# A helical minibinder on an Endozoicomonas acetyltransferase

The binder covers a patch of strands, loops and helix on an acetyltransferase from Endozoicomonas, where aliphatic side chains lie among charged groups and accessible backbone.

Target sequence: MIIPTLETDRLILRGFNEQDVEPYAQMCADPEVMKYIGTGQTLSSEESWRGLAMLIGHWELRRFGMWAVEEKLSGQFVGRVGLYNPEGWPGIEVGWALAREYWGKGYATEAAHRSVQWGFENTGADALISLIIPENTASINVSERIGQRFSKAITIKGVNANLYSLNKQSTK

Starting binder, 63 residues: SKEFAENFMKNLKALYERVKATGKYQDLLAAFIRLEAEFKRTGKVTLERYALRRNFRAALARE

Folding the sequences together gives this model.
Amino acid sequence: MIIPTLETDRLILRGFNEQDVEPYAQMCADPEVMKYIGTGQTLSSEESWRGLAMLIGHWELRRFGMWAVEEKLSGQFVGRVGLYNPEGWPGIEVGWALAREYWGKGYATEAAHRSVQWGFENTGADALISLIIPENTASINVSERIGQRFSKAITIKGVNANLYSLNKQSTK
Amino acid sequence: SKEFAENFMKNLKALYERVKATGKYQDLLAAFIRLEAEFKRTGKVTLERYALRRNFRAALARE
Repeated sequence: MIIPTLETDRLILRGFNEQDVEPYAQMCADPEVMKYIGTGQTLSSEESWRGLAMLIGHWELRRFGMWAVEEKLSGQFVGRVGLYNPEGWPGIEVGWALAREYWGKGYATEAAHRSVQWGFENTGADALISLIIPENTASINVSERIGQRFSKAITIKGVNANLYSLNKQSTK
Repeated sequence: SKEFAENFMKNLKALYERVKATGKYQDLLAAFIRLEAEFKRTGKVTLERYALRRNFRAALARE
């Protein structure tokens, strides 16, 4: 499958490749990045590689997925942002994780907004959700900036989170 | 902007010359030649410029 490449003002959203393995592993080894993701634990290089392979495979199975985010100016890997719906998920999620050096630039909002636009245009989703641990204030702010609103509390895989949701705009 | 695209292509050309000097990566070199020709003809450049920059840098890192 060819993963679509998307553009924003400052970013390229693209398919992952071998060059991304190392910076993705470095991001997943940062405890501040991983604090509110999954179990809250950092990943070994082997675990991050399996996670990256799963994100690539997600595109094959679902025909949507996460993008590698590249900064136009520098060409550097910024993080991963996009869509996520593994088996058992409560809906199509939009999610984001950025390497710590790229925080505070509005990049998560910029990439997530573009991902949401693509998702509504290409997946048939009626809504896009985000599962956010209540203490993760930064991610709540991103969800609100892309237009999501709190919907309900949910437990998934033993983790309590709040589900934020955005309904698709009518096309009339 | 046009200035941004011109500066980008100038910098990409410099990477191209370094990769060309290795004597390898003929497909990447050919892709740049096509992109440069299109840019000279139209004044526009595709998102391929970012992929070429990334791939040229990866090639140089291997050497």

The binder's third helix lies across the target's Glu7, Ile12, Arg14, Gln19 and Glu70, and the loop from Lys72 to Ser74. All structures and outcomes here are computed rather than measured. Each variant is made from, and compared with, the best design so far, called the template.

## 1. Y50Q/R53D/N55T

Our model suggests that Y50Q/R53D/N55T greatly hinders recognition of the target. In the template, Tyr50 rests against target Ile12 and Lys72, while Arg53 forms a salt bridge with Glu70 and hydrogen-bonds to the backbone of Lys72 and Leu73. Asn55 only grazes Gln19. The variant cannot be placed reliably, plausibly because the ring is gone and aspartate would repel Glu70.

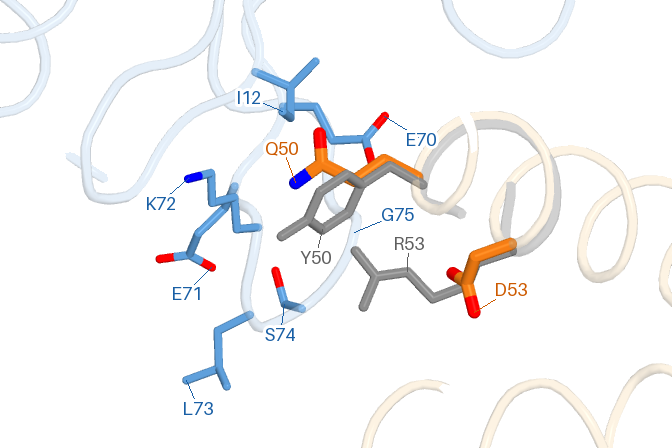
R53D and Y50Q overlaid on the template's pose near target Ile12, Glu70 and Lys72, with old side chains gray, new ones orange and target residues blue. Dashes in these pictures mark polar contacts in a single prediction; only those that persist from model to model count as bonds in the text.

## 2. F4Y/N7E/R34K

If F4Y/N7E/R34K is made, the binder is predicted to bind about equally well. Phe4, in the first helix, brushes target Leu73, and tyrosine makes no lasting contact. Positions 7 and 34 stay clear of the target throughout. The template is unchanged.

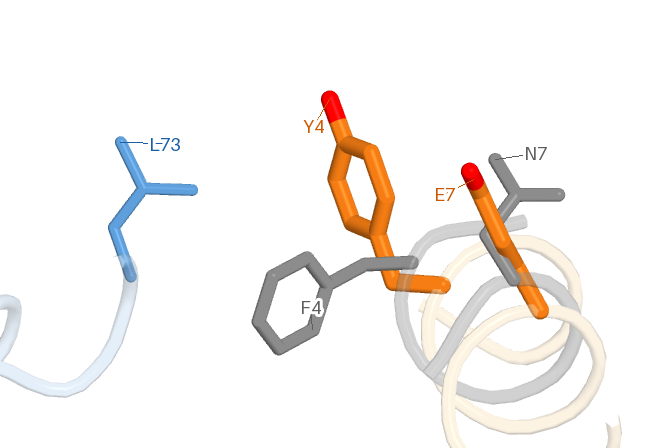
F4Y and N7E, with target Leu73.

## 3. L47N/R53Y

The L47N/R53Y variant is predicted to bind far less avidly than the template, and its pose is uncertain. Asparagine replaces the nonpolar leucine lying against target Glu7, and tyrosine lacks the charge that pairs Arg53 with Glu70. Either loss could be responsible.

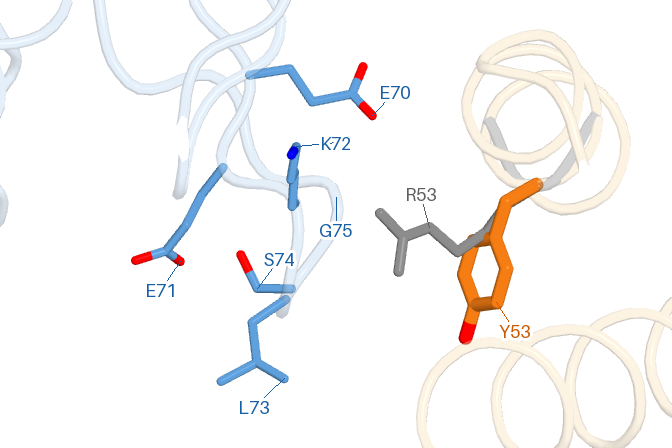
R53Y overlaid on the template's pose, beside target Glu70 through Gly75.

## 4. R57E/A58L

With R57E/A58L, predicted binding goes down sharply, leaving no dependable pose. Arg57 donates a hydrogen bond to the backbone of target Ser74, which a glutamate side chain cannot do. Leucine may also crowd the spot where the small Ala58 meets Gln19.

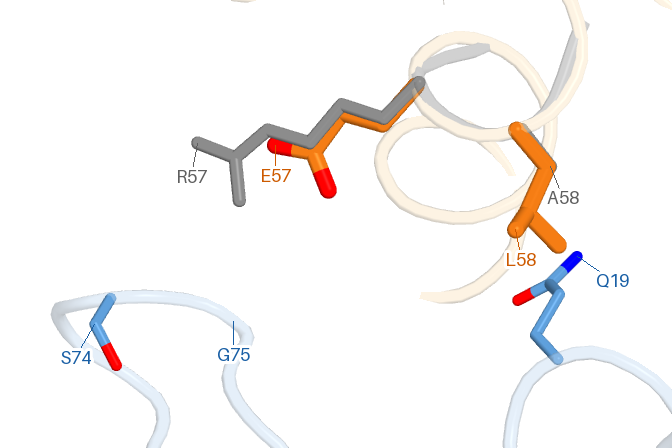
R57E and A58L overlaid on the template's pose, with target Gln19, Ser74 and Gly75.

## 5. Y50Q/R54Q/R57E

Computed affinity following Y50Q/R54Q/R57E decreases steeply, and the placement is unresolved. Arg54 lies against target Arg14 and Gln19, offsetting the nearby like charge with a salt bridge to Glu70. Glutamine would relieve the repulsion but forfeit the bridge, while the Tyr50 ring and Arg57 donor also disappear.

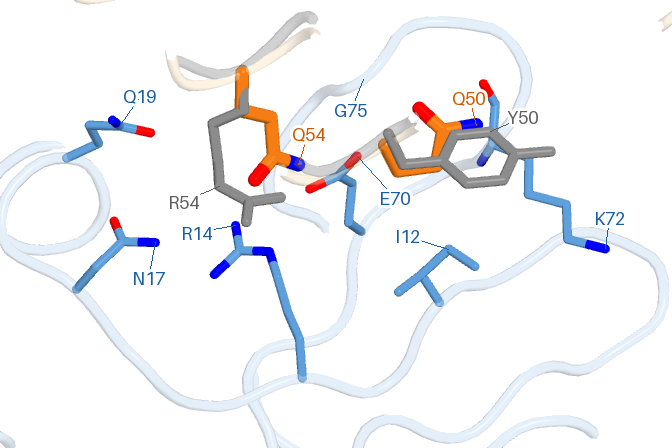
R54Q and Y50Q overlaid on the template's pose, near target Ile12, Arg14, Gln19 and Glu70.

## 6. R49H/A61K

Our model suggests that R49H/A61K enhances recognition. Ala61, near the end of the third helix, has no steady partner, but the longer, cationic lysine forms a salt bridge with target Glu22. Leu47 also extends its packing to Thr5 and Ile12. Position 49 remains out of contact, so the new ion pair is the likelier cause, though neither change is tested alone. This variant becomes the template.

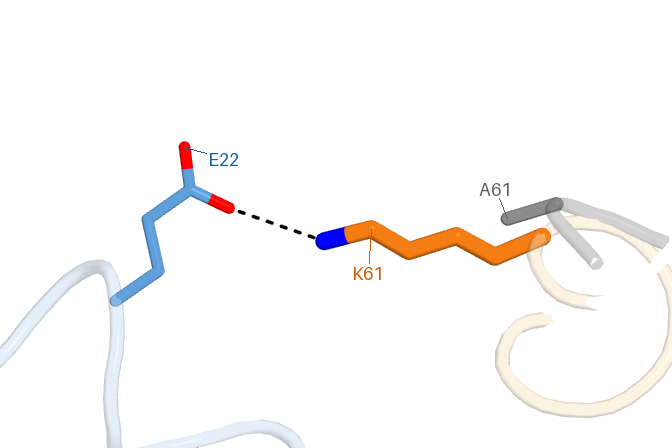
A61K, with target Glu22.

## 7. L47Y/R57I

If L47Y/R57I is made, the binder is expected to bind much worse. No trustworthy pose emerges. Tyrosine may be too bulky for leucine's seat among target Thr5, Glu7 and Ile12, and isoleucine has no side-chain donor for Ser74.

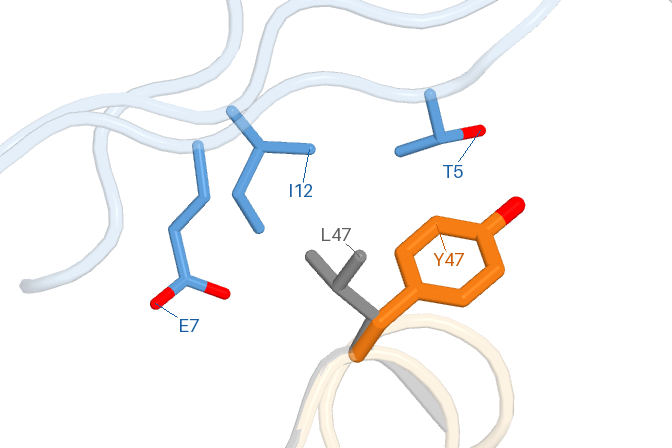
L47Y overlaid on the template's pose, with target Thr5, Glu7 and Ile12.

## 8. L29V/R34K/F56M

The L29V/R34K/F56M variant is predicted to bind about as well as the template. Positions 29 and 34 in the second helix and 56 in the third make no steady target contact before or after, consistent with their tolerating these conservative changes. The template stays.

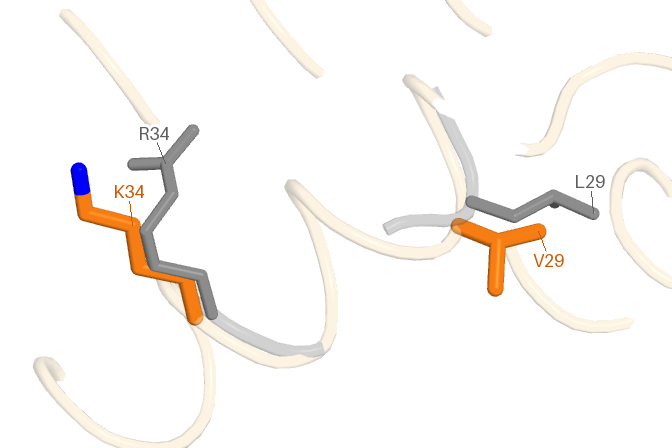
L29V and R34K, with no target residue close enough to draw.

## 9. N7E/L29V/F56M

With N7E/L29V/F56M, predicted binding goes up. None of these binder positions engages the target, before or after, so the contacts offer no explanation. Each change has already appeared in a neutral variant (2 or 8), and none can be credited individually. All three are carried into the new template.

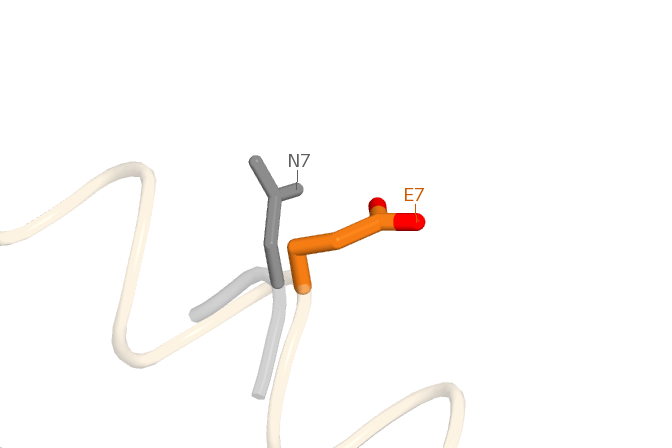
N7E, with no target residue close enough to draw.

## 10. F4D/R62H

Computed affinity following F4D/R62H decreases. In the current template Phe4 sits against target Leu73, a hydrophobic contact that the short, charged aspartate loses. Position 62 has no partner in either design, which points to the missing ring as the probable cause.

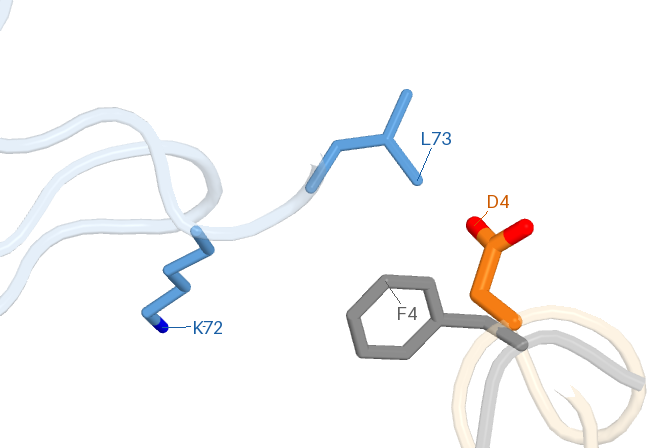
F4D, with target Lys72 and Leu73.

## 11. L47A/R57Q

Our model suggests that L47A/R57Q severely hinders recognition, and it finds no convincing pose. Alanine is probably too small to span target Thr5, Glu7 and Ile12. Glutamine can donate hydrogen bonds, but is neutral and may fall short of Ser74.

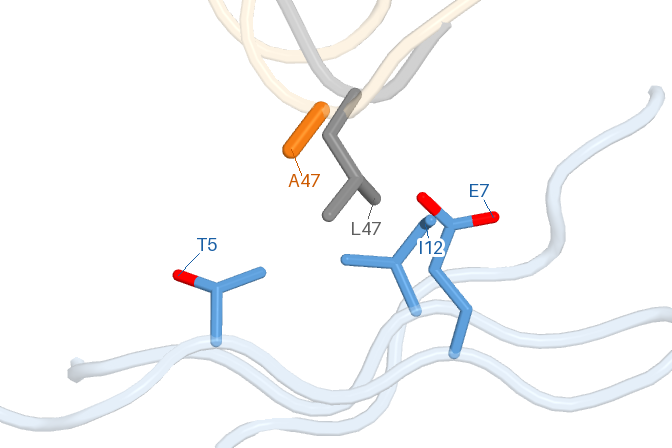
L47A, with target Thr5, Glu7 and Ile12.

## 12. Y50Q/R53F

If Y50Q/R53F is made, the binder is predicted to bind far worse, with its position left in doubt. Phenylalanine can reproduce neither Arg53's salt bridge to target Glu70 nor its hydrogen bonds to the loop. Glutamine again removes the broad ring covering Ile12 and Lys72.

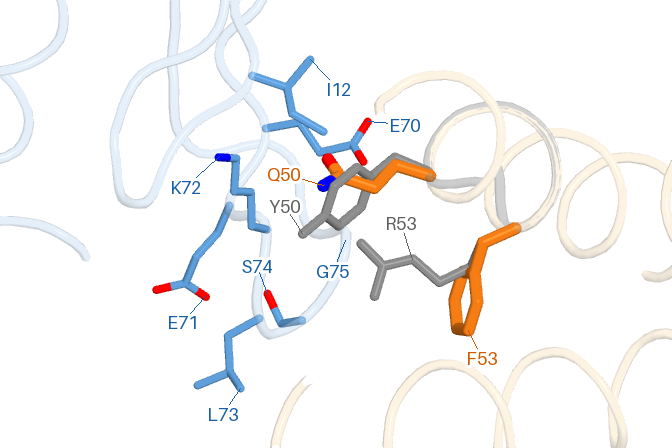
R53F and Y50Q overlaid on the template's pose, near target Ile12, Glu70, Lys72 and Leu73.

## 13. L47D/R54S/R57T

The L47D/R54S/R57T variant is expected to bind much less avidly than the template, and cannot be positioned with confidence. Aspartate would bring negative charge beside target Glu7. Serine and threonine are probably too short to reach Glu70 and Ser74 as the arginines do.

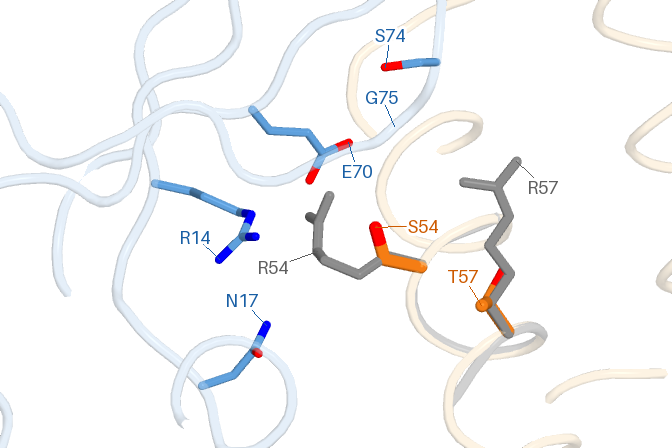
R54S and R57T overlaid on the template's pose, near target Arg14, Glu70 and Ser74.

## 14. Y50E/R54Y/A58P

With Y50E/R54Y/A58P, predicted binding goes down drastically, and no reliable complex emerges. Glutamate is a poor cover for target Ile12, and tyrosine gives up Arg54's ion pair with Glu70. Proline, lacking a backbone NH, may also distort the helix beside Gln19.

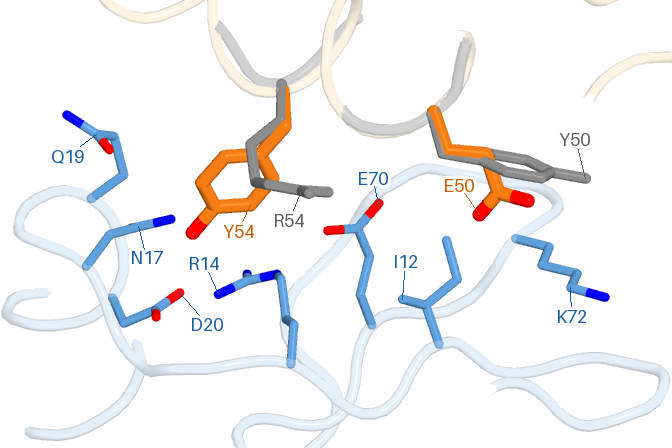
R54Y and Y50E overlaid on the template's pose, near target Ile12, Arg14, Glu70 and Lys72.

## 15. Y50F/R57A

Computed affinity following Y50F/R57A decreases, although the pose survives. Phe50 still lies against target Ile12 and Lys72, so this packing does not appear to need the hydroxyl. Ala57 loses the hydrogen bond to Ser74, the more evident cost. New packing of Phe4 on Lys72 and Arg54 on Glu70 does not compensate.

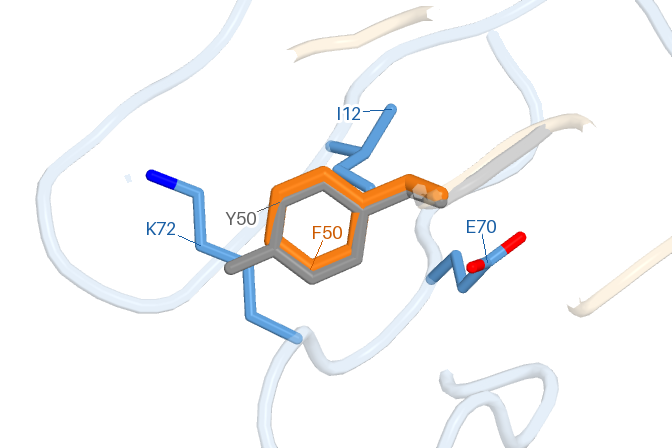
Y50F, with target Ile12, Glu70 and Lys72.

## 16. F4Y/R18K/R57K

Our model suggests that F4Y/R18K/R57K hinders recognition. Tyr4 keeps the contact with target Leu73 and adds a hydrogen bond to the Lys72 backbone, Lys57 preserves the bond to Ser74, and position 18 stays away from the target. The contacts leave the decline unexplained, a reminder that an extra hydrogen bond guarantees no gain.

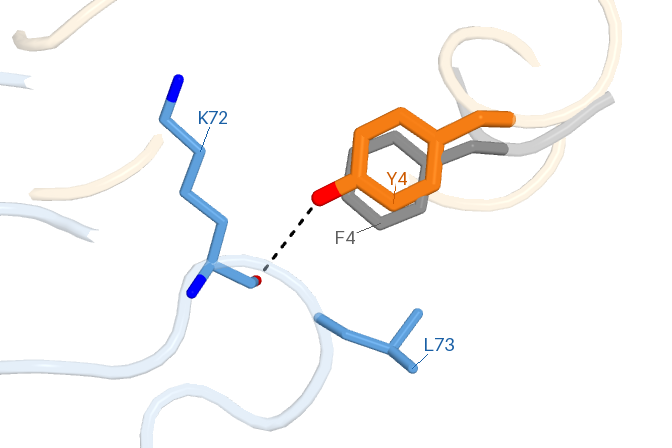
F4Y, with target Lys72 and Leu73.

## 17. L47G/R54L/A58D

If L47G/R54L/A58D is made, the binder is predicted to bind far worse, without a credible pose. Glycine removes the side chain resting on target Thr5, Glu7 and Ile12 and may loosen the helix. Leucine cannot pair with Glu70, and aspartate puts a charge where alanine meets Gln19.

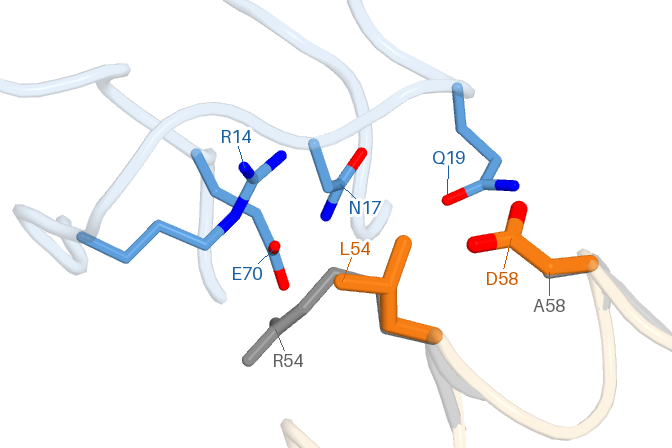
R54L and A58D overlaid on the template's pose, near target Arg14, Gln19 and Glu70.

## The final design

Variant 9 is the best overall, carrying N7E/L29V/R49H/F56M/A61K. It is predicted to bind far better than the starting design, with a confidently modelled interface.

Final sequence: SKEFAEEFMKNLKALYERVKATGKYQDLVAAFIRLEAEFKRTGKVTLEHYALRRNMRAALKRE

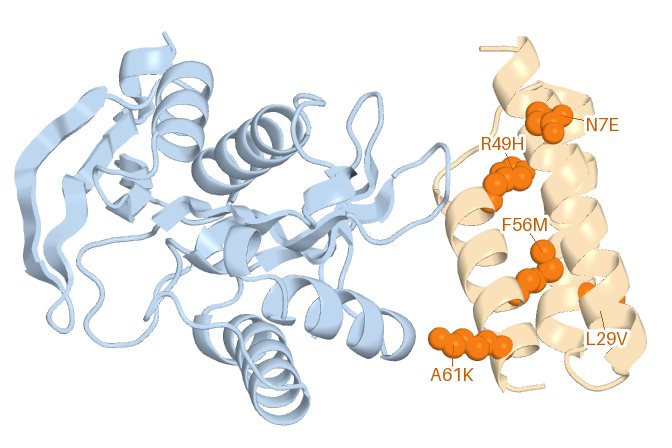
The final complex, with the target pale blue, the binder pale orange and side chains that differ from the start as orange spheres.

## What this target wants from a binder

The predictions favor one helical face combining nonpolar packing with long, positively charged side chains. Binder position 47 suits a medium-sized aliphatic residue, leucine, against target Thr5, Glu7 and Ile12. Position 50 suits an aromatic ring over Ile12 and Lys72, and position 58 a small alanine beside Gln19. From the first helix, Phe4 covers Leu73.

Arginine is favored at binder positions 53 and 54 to pair with target Glu70, and at 53 and 57 to hydrogen-bond to the backbone from Lys72 to Ser74. Lysine at 61 extends the interface to Glu22.

The predictions disfavor acidic residues along this face, proline or glycine within it, and shortening or neutralizing its arginines. Because every variant combines changes, these preferences are inferences from the overall pattern rather than proven requirements of single positions.